The binder covers a mostly helical patch of its target, a hydrogenase maturation protease from Betaproteobacteria. Hydrophobic side chains form the middle of this surface, and charged ones, chiefly acidic, line its edges.

Target sequence: MSAPFVILACGNPSRGDDALGPQLLARLDAWLRAEGLAESFALIEDFQFQIEHALDLEARRAALFIDAGTGTPAPFTLQPVLPDDTPGHSTHAIPPAAVLAVYRRVVGGEPPPAHVLCVRGERFELGTGLSPAAAAHLEAAWPSLRAFCHALLQSTADGGKA

Starting binder, a 66-residue minibinder: PTLAERAEVERIFEQRVKDVKALKAKYGGDTPAIVTEVLLFHLPALRKNKASSQSVKELRQKLLAL

Computed backbone of the complex, before any changes:
């Protein structure tokens, strides 16, 4: 049986604070296993979100997208996201809203309720590790990510509120 | 997926290699955009035949290498 929840993280671990998503997902994986919760969450990692990630949303009760950026207020934001069919999926990473729009086209019907956890990053240079600021932002996001997962587990009918 | 579903995914994969080569030869241009558009057009059929997102990613990577 497939997991009722899916968590997708993107980022290039070789590019400084772009490692935020991958590192947070790795910490989440270890925590879910330690808590006996791993069967409830499908965890997916890629360098960037792509159209094929819409397939990972099928038959899920809820989804969470994790990324990093300079446009989000420090330390992080966690907000709902709705399908949005603005600009195409050329050579750029597509945003989570576009993945949800692909779901409508390919799977049909409405995608599961979804959120984006965006952690504030400061530097994205090739070959650097996390900046001290990004490491602090990751630590600040960690309790919220755990609380979000617990909230999903407590929902009964439709993925619930985060 | 069934053996028949797996065979259909492989047939779609082989045809998509030919499609990308033909589109690059005819129009040139941005290979990643061409690959994404070809995959998006066929994604409903791949889903119907139970292709995973990982298998579509692997196909995309092979198409980008053409």
């Amino acid at each position: 049986m497939s997991a009722p929840f899916v968590i997708l993280a993107c980022g290039n671990p070789s590019r400084g604070d772009d490692a935020l998503g991958p590192q947070l997902l790795a910490r989440l994986d270890a925590w879910l296993r330690a808590e006996g919760l791993a069967e409830s969450f499908a965890l997916i990692e890629d360098f960037q979100f792509q159209i094929e990630h819409a397939l990972d949303l099928e038959a899920r009760r809820a989804a969470l997208f994790i990324d990093a950026g300079t446009g989000t207020p420090a330390p992080f934001t966690l907000q709902p996201v709705l399908p949005d069919d603005t600009p195409g999926h050329s050579t750029h990473a597509i945003p989570p809203a576009a993945v949800l729009a692909v779901y409508r086209r390919v799977v049909g019907g409405e995608p599961p309720p979804a959120h984006v956890l965006c952690v504030r990053g400061e530097r994205f240079e090739l070959g650097t590790g996390l900046s001290p600021a990004a490491a602090a932002h990751l630590e600040a996001a960690w309790p919220s990510l755990r609380a979000f997962c617990h909230a999903l587990l407590q929902s009964t009918a439709d993925g619930g509120k985060a | 997926p069934t053996l028949a579903e797996r065979a259909e995914v492989e047939r779609i994969f082989e045809q998509r290699v030919k499609d990308v080569k033909a589109l690059k030869a005819k129009y040139g241009g941005d290979t990643p955009a061409i690959v994404t558009e070809v995959l998006l057009f066929h994604l409903p059929a791949l889903r119907k035949n139970k292709a995973s997102s990982q298998s579509v990613k692997e196909l995309r990577q092979k198409l980008l290498a053409l």

The binder's second helix lies across the target's hydrophobic Ile51, Leu55, Val102 and Val106, while its third helix meets the target's polar Asp46, Gln50, Glu52 and Asp56. All structures and binding changes described here are computational predictions, not measurements. Mutations are always in the binder, and each variant is compared with the working design, the best one so far.

## Variant 1: L43W, R47V, A51L

Binder Leu43 packs against target Ile51, Leu55 and Val106. Binder Arg47 touches Leu55, Val106 and Val107 and forms a salt bridge with Glu58, while binder Ala51 only grazes Leu55. The variant comes out behind in the prediction. Trp43 and Leu51 reach no new partners, Val47 has no lasting contact, and neighboring contacts shift. Losing the arginine's reach and charge is a plausible cause, though the mutations are not separated.

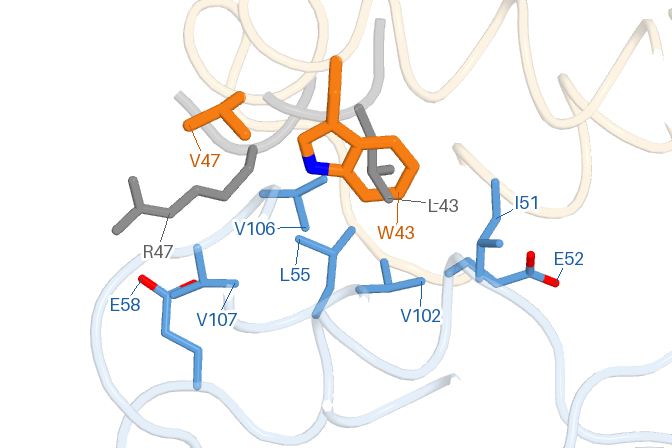
L43W and R47V near target Ile51, Leu55, Glu58 and Val106, with old side chains gray, new ones orange and target residues blue. Each close-up shows one of several predicted models, with close polar atoms joined by dashes; the text follows the consensus of the predictions, so the two can differ.

## Variant 2: R60M

Binder Arg60 rests on target Gln50 and forms a salt bridge with Glu52. Methionine is predicted to destabilize the complex severely, and no reliable binding pose emerges. It is long and flexible but uncharged, which suggests that this acidic edge needs the arginine's positive, hydrogen-bonding tip.

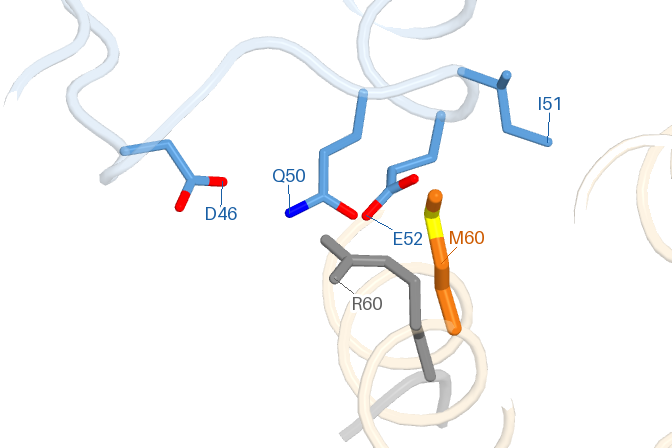
R60M with target Asp46, Gln50, Ile51 and Glu52.

## Variant 3: P32G, S53T

Binder Pro32 touches target Thr91, and binder Ser53 packs against Glu52 and hydrogen-bonds to Asp56. The pair underperforms in silico. Thr53 keeps that bond and adds another to the target's Glu52 backbone, while Gly32 nearly loses Thr91. Glycine may loosen the helix, or branched threonine may fit it poorly; extra contacts alone do not ensure improvement.

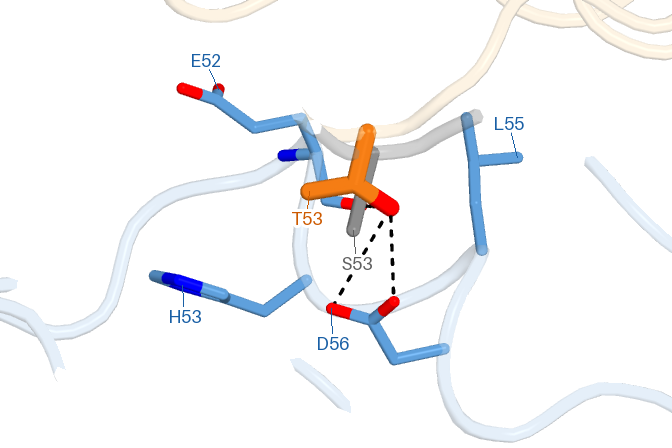
S53T with target Glu52, His53, Leu55 and Asp56.

## Variant 4: R47H, S55T

Binder Arg47 spans target Leu55, Val106 and Val107 and pairs with Glu58, whereas binder Ser55 has no regular partner. This variant comes out ahead in the prediction and becomes the working design. His47 keeps the hydrophobic contacts and hydrogen-bonds to Glu58 and the Val106 backbone, although binder Leu43 lets go of Leu55. A compact polar ring probably suits this boundary between greasy and acidic surface. Thr55 stays off the target but could also contribute.

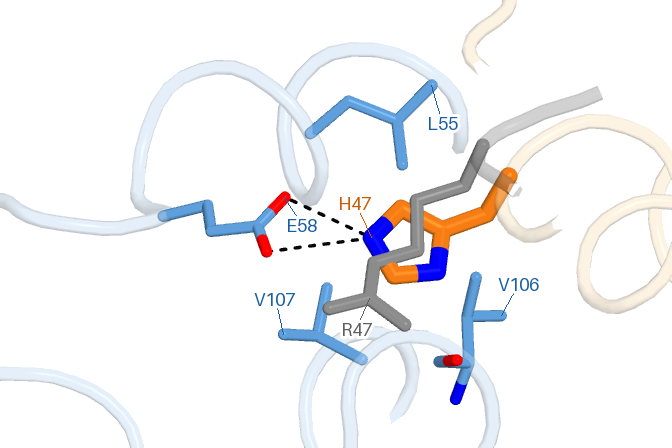
R47H with target Leu55, Glu58, Val106 and Val107.

## Variant 5: A7K

Ala7, in the binder's first helix, does not engage the target. Lysine is predicted to be neutral and is not kept. It finds no partner either, so its charge is probably too distant to matter.

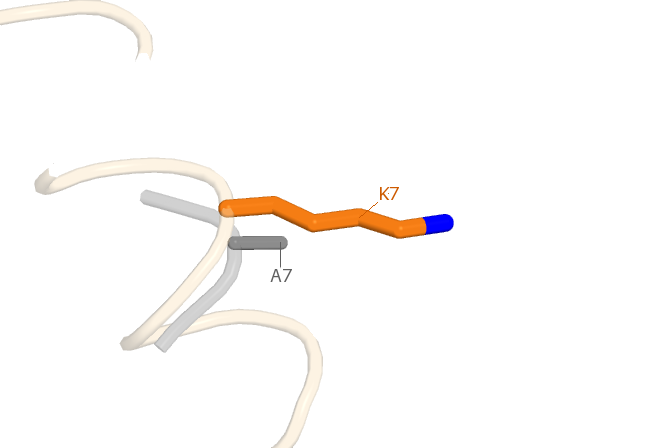
A7K, with no target residue near enough to draw.

## Variant 6: L40Q, K57R, R60F

Binder Leu40 packs against target Ile51, Val102 and Arg105. Binder Lys57 pairs with Asp46 and touches Glu52, and Arg60 engages Gln50 and Glu52. The combination is predicted to be strongly deleterious. Gln40 retains only Ile51 and Phe60 has no stable contact, although Arg57 keeps its salt bridge and adds a hydrogen bond to target His53. Given R60M, removing Arg60 may be explanation enough, with poorer packing at position 40 possibly adding to it.

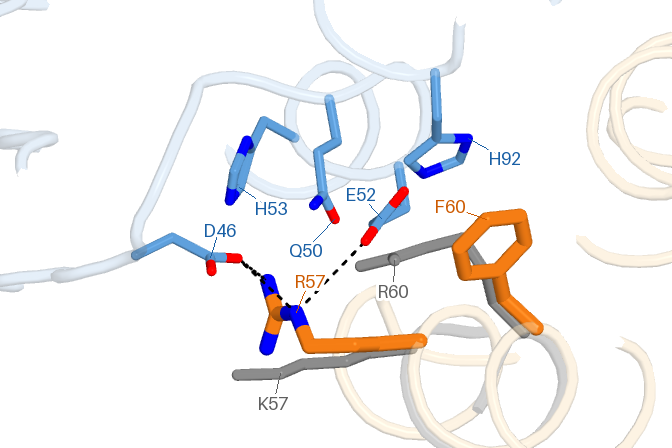
K57R and R60F with target Asp46, Gln50, Glu52 and His53.

## Variant 7: H47A, S52A

Binder His47 supplies packing and hydrogen bonds around target Glu58 and Val106, while Ser52, in a binder loop, just brushes Leu55. The variant falls behind in the prediction. Ala52 behaves much like serine, but Ala47 hardly reaches the histidine's partners. Binder Lys50 picks up a salt bridge with Glu58, which apparently cannot make up for the missing ring.

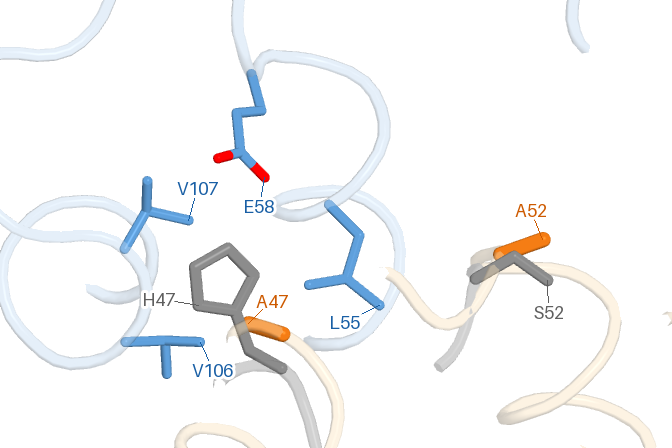
H47A and S52A with target Leu55, Glu58, Val106 and Val107.

## Variant 8: K57L

Binder Lys57 forms a salt bridge with target Asp46 and leans on Glu52. Leucine performs about equally in silico, so the working design keeps lysine. Leu57 preserves the Glu52 packing without the salt bridge. That ion pair seems dispensable, perhaps because water competes well for both charges.

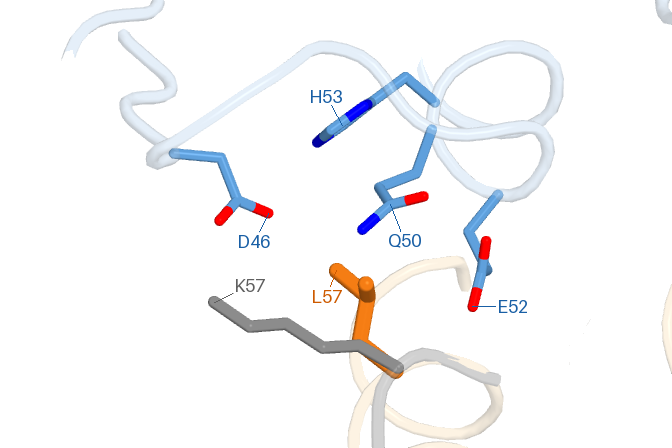
K57L with target Asp46, Gln50, Glu52 and His53.

## Variant 9: D30N, V38T, P44E

Of these binder residues, only Pro44 consistently touches the target, at Val106. The set is predicted to be neutral and is left out. Asn30 and Thr38 stay clear of the interface, and Glu44 merely skims target Arg105 and Val106, forming no salt bridge. The proline's contact appears to be minor.

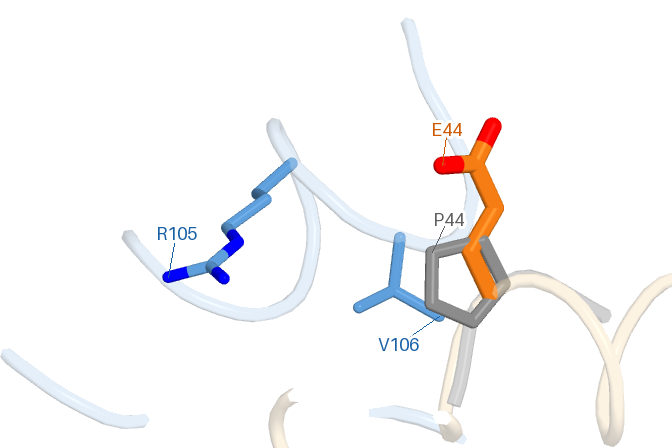
P44E with target Arg105 and Val106.

## Variant 10: A33L

Ala33, early in the binder's second helix, has no persistent target contact. Leucine is predicted to stabilize the complex and joins the working design. It makes no persistent contact either, so the interface does not explain the gain.

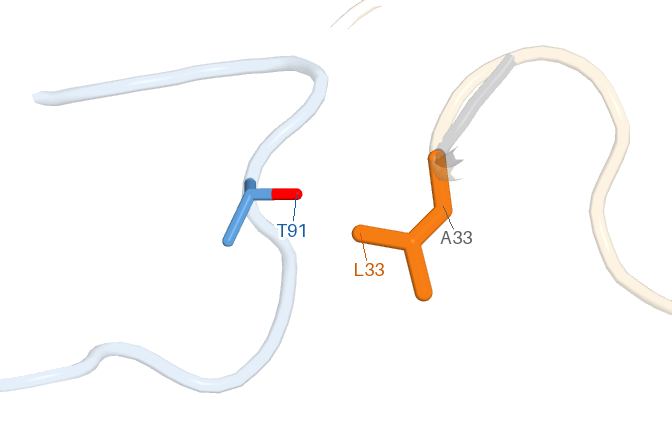
A33L with target Thr91.

## Variant 11: L40W, L43F, H47I

Binder Leu40 and Leu43 together cover target Ile51, Val102, Arg105 and Val106, and His47 hydrogen-bonds to Glu58. The variant underperforms badly in silico. Trp40 keeps the leucine's partners and Phe43 adds Glu52, Leu55 and Val102, but Ile47 loses Glu58 and Val107, and binder Pro44 leaves Val106. The aromatic rings may be too bulky for close seating, and isoleucine cannot replace the hydrogen bond; their shares of the loss are unknown.

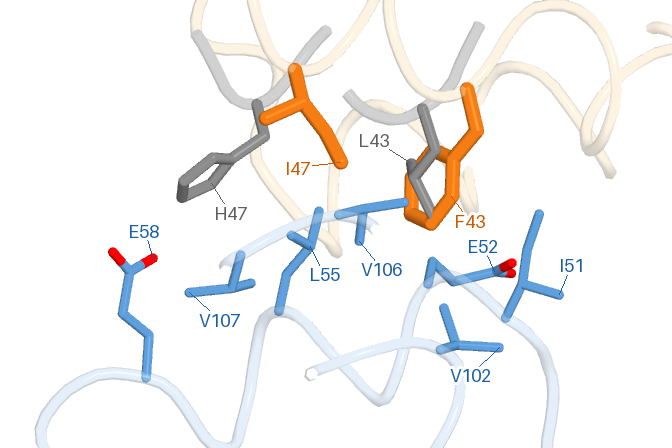
L43F and H47I with target Ile51, Leu55, Glu58, Val102 and Val106.

## Variant 12: A7K

This mutation returns, now in a binder containing Leu33, where Ala7 still lies off the interface. The prediction again shows no real change, and alanine stays. Lys7 remains without a target partner.

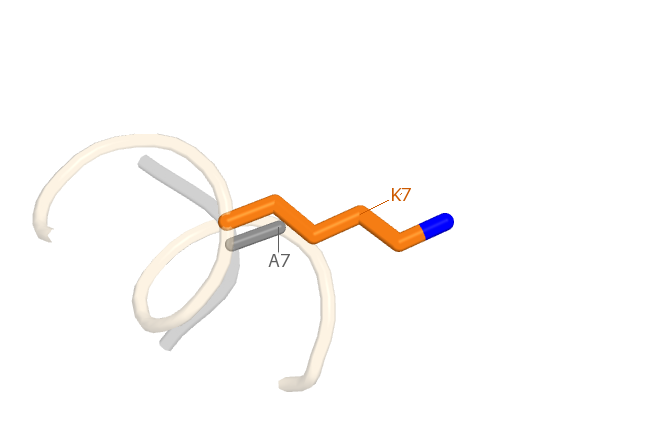
A7K, with no target residue within drawing range.

## Variant 13: F41K

Phe41 sits in the binder's second helix with no regular hold on the target. Lysine outperforms it in silico and is carried forward. Lys41 gains no stable contact, so any explanation is indirect: its charge might complement the target's acidic residues at a distance.

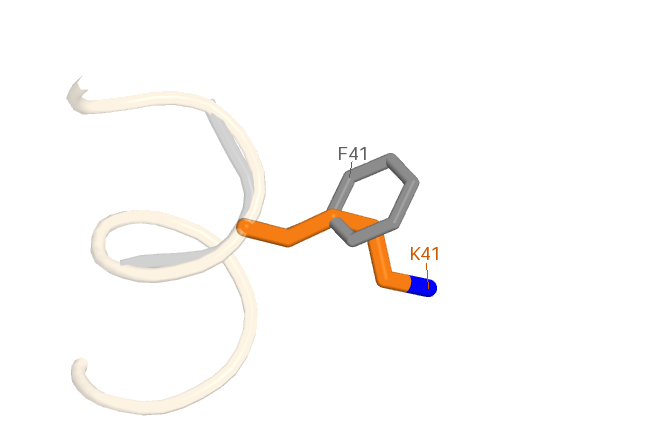
F41K, with no target residue close enough to show.

## Variant 14: L43E, S52A

Binder Leu43 nestles against target Ile51 and Val106, and binder Ser52 lightly touches Leu55. The pair is predicted to be highly deleterious, leaving the binder without a dependable pose. Glutamate is the likelier cause, since it would bury a negative charge on a hydrophobic patch bordered by acids. S52A is never tested alone, however.

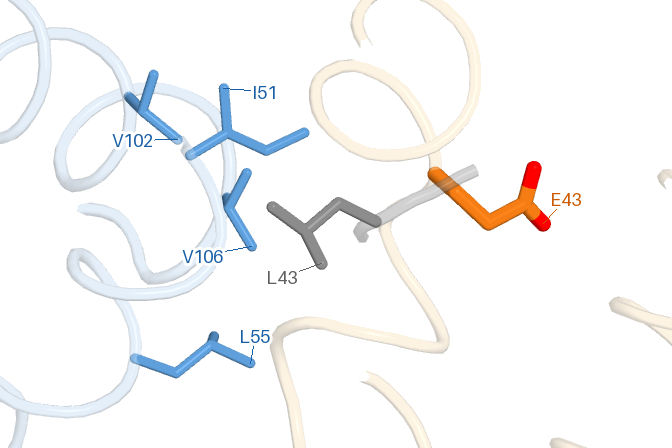
L43E, laid onto the working design's pose, with target Ile51, Leu55, Val102 and Val106.

## Variant 15: R6K, R16A, L59Q

Arg6 and Arg16 belong to the binder's first helix and Leu59 to its third; none holds the target. Together the mutations are predicted to be beneficial, and all enter the working design. The new side chains also stay out of the interface, leaving the gain unexplained by contacts and unassignable to any one of them.

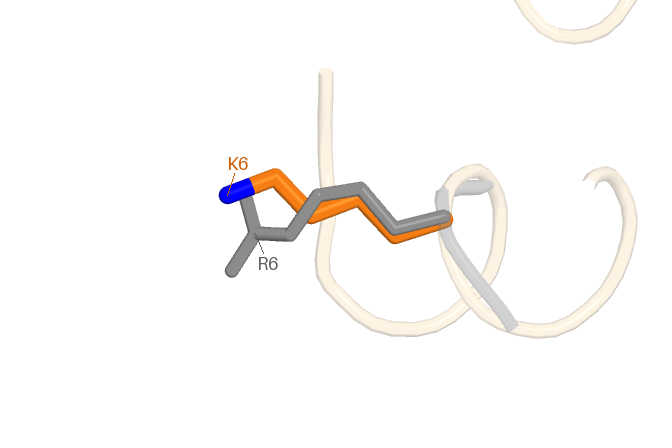
R6K, with no target residue nearby to draw.

## Variant 16: L33K

Binder Leu33 still lacks a consistent target partner. Lysine comes out level in the prediction, so leucine remains. Lys33 finds no partner either, though binder Thr36 regains a contact with target Ile51. Since a charged residue does as well, the earlier gain over alanine probably did not depend on hydrophobicity.

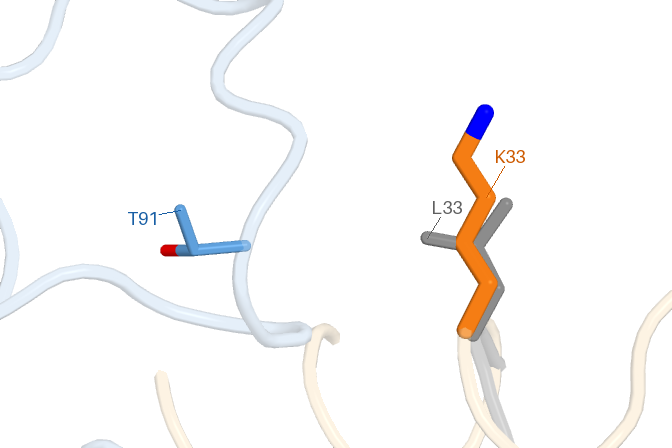
L33K with target Thr91.

## Variant 17: L43P, S53G, V56N

Binder Leu43 packs on target Ile51 and Val106, binder Ser53 and Val56 both touch Glu52, and Ser53 hydrogen-bonds to target Asp56. The variant is predicted to destabilize the complex greatly and is set aside. No trustworthy pose is found. Proline can break the second helix, glycine removes a hydrogen-bonding side chain, and asparagine makes a packing residue polar, so any of them could be responsible.

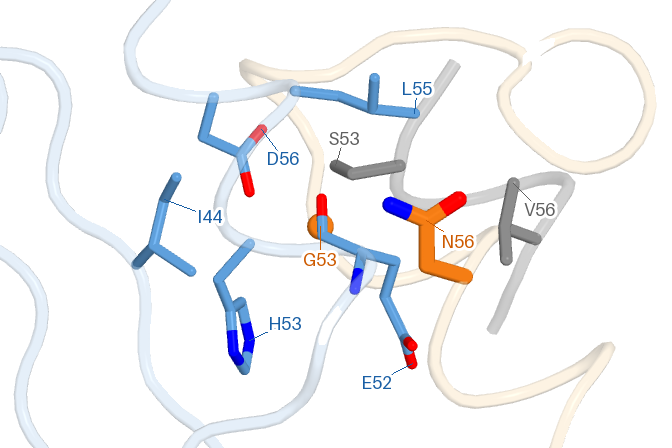
S53G and V56N, laid onto the working design's pose, with target Glu52, His53, Leu55 and Asp56.

## What the target wants

The best design is variant 15, which carries R6K, R16A, A33L, F41K, R47H, S55T and L59Q and comes out far ahead of the start in the prediction.

Final sequence: PTLAEKAEVERIFEQAVKDVKALKAKYGGDTPLIVTEVLLKHLPALHKNKASSQTVKEQRQKLLAL

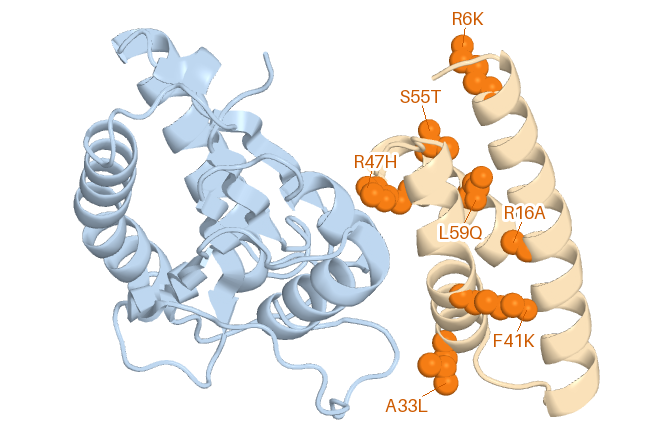
The final complex, with the target pale blue, the binder pale orange and side chains that differ from the start as orange spheres.

Of the retained mutations, only R47H makes steady contact with the target, so positions outside the interface deserve attention too, even though their predicted gains are hard to explain.

At the interface, the predictions favor leucines at binder positions 40 and 43, covering target Ile51, Val102 and Val106. They favor a side chain that both packs and hydrogen-bonds at 47, where histidine joins target Leu55, Val106 and Val107 to Glu58. Along the acidic edge, they favor keeping Arg60 against target Gln50 and Glu52, the clearest single requirement, along with binder Ser53 bonded to target Asp56 and binder Val56 against Glu52. Binder positions 44 and 57 look more tolerant.

The predictions argue against removing the charge at 60. With less certainty, because these mutations come in combinations, they also disfavor aromatic or polar residues at 40 and 43, proline at 43, and purely aliphatic side chains at 47.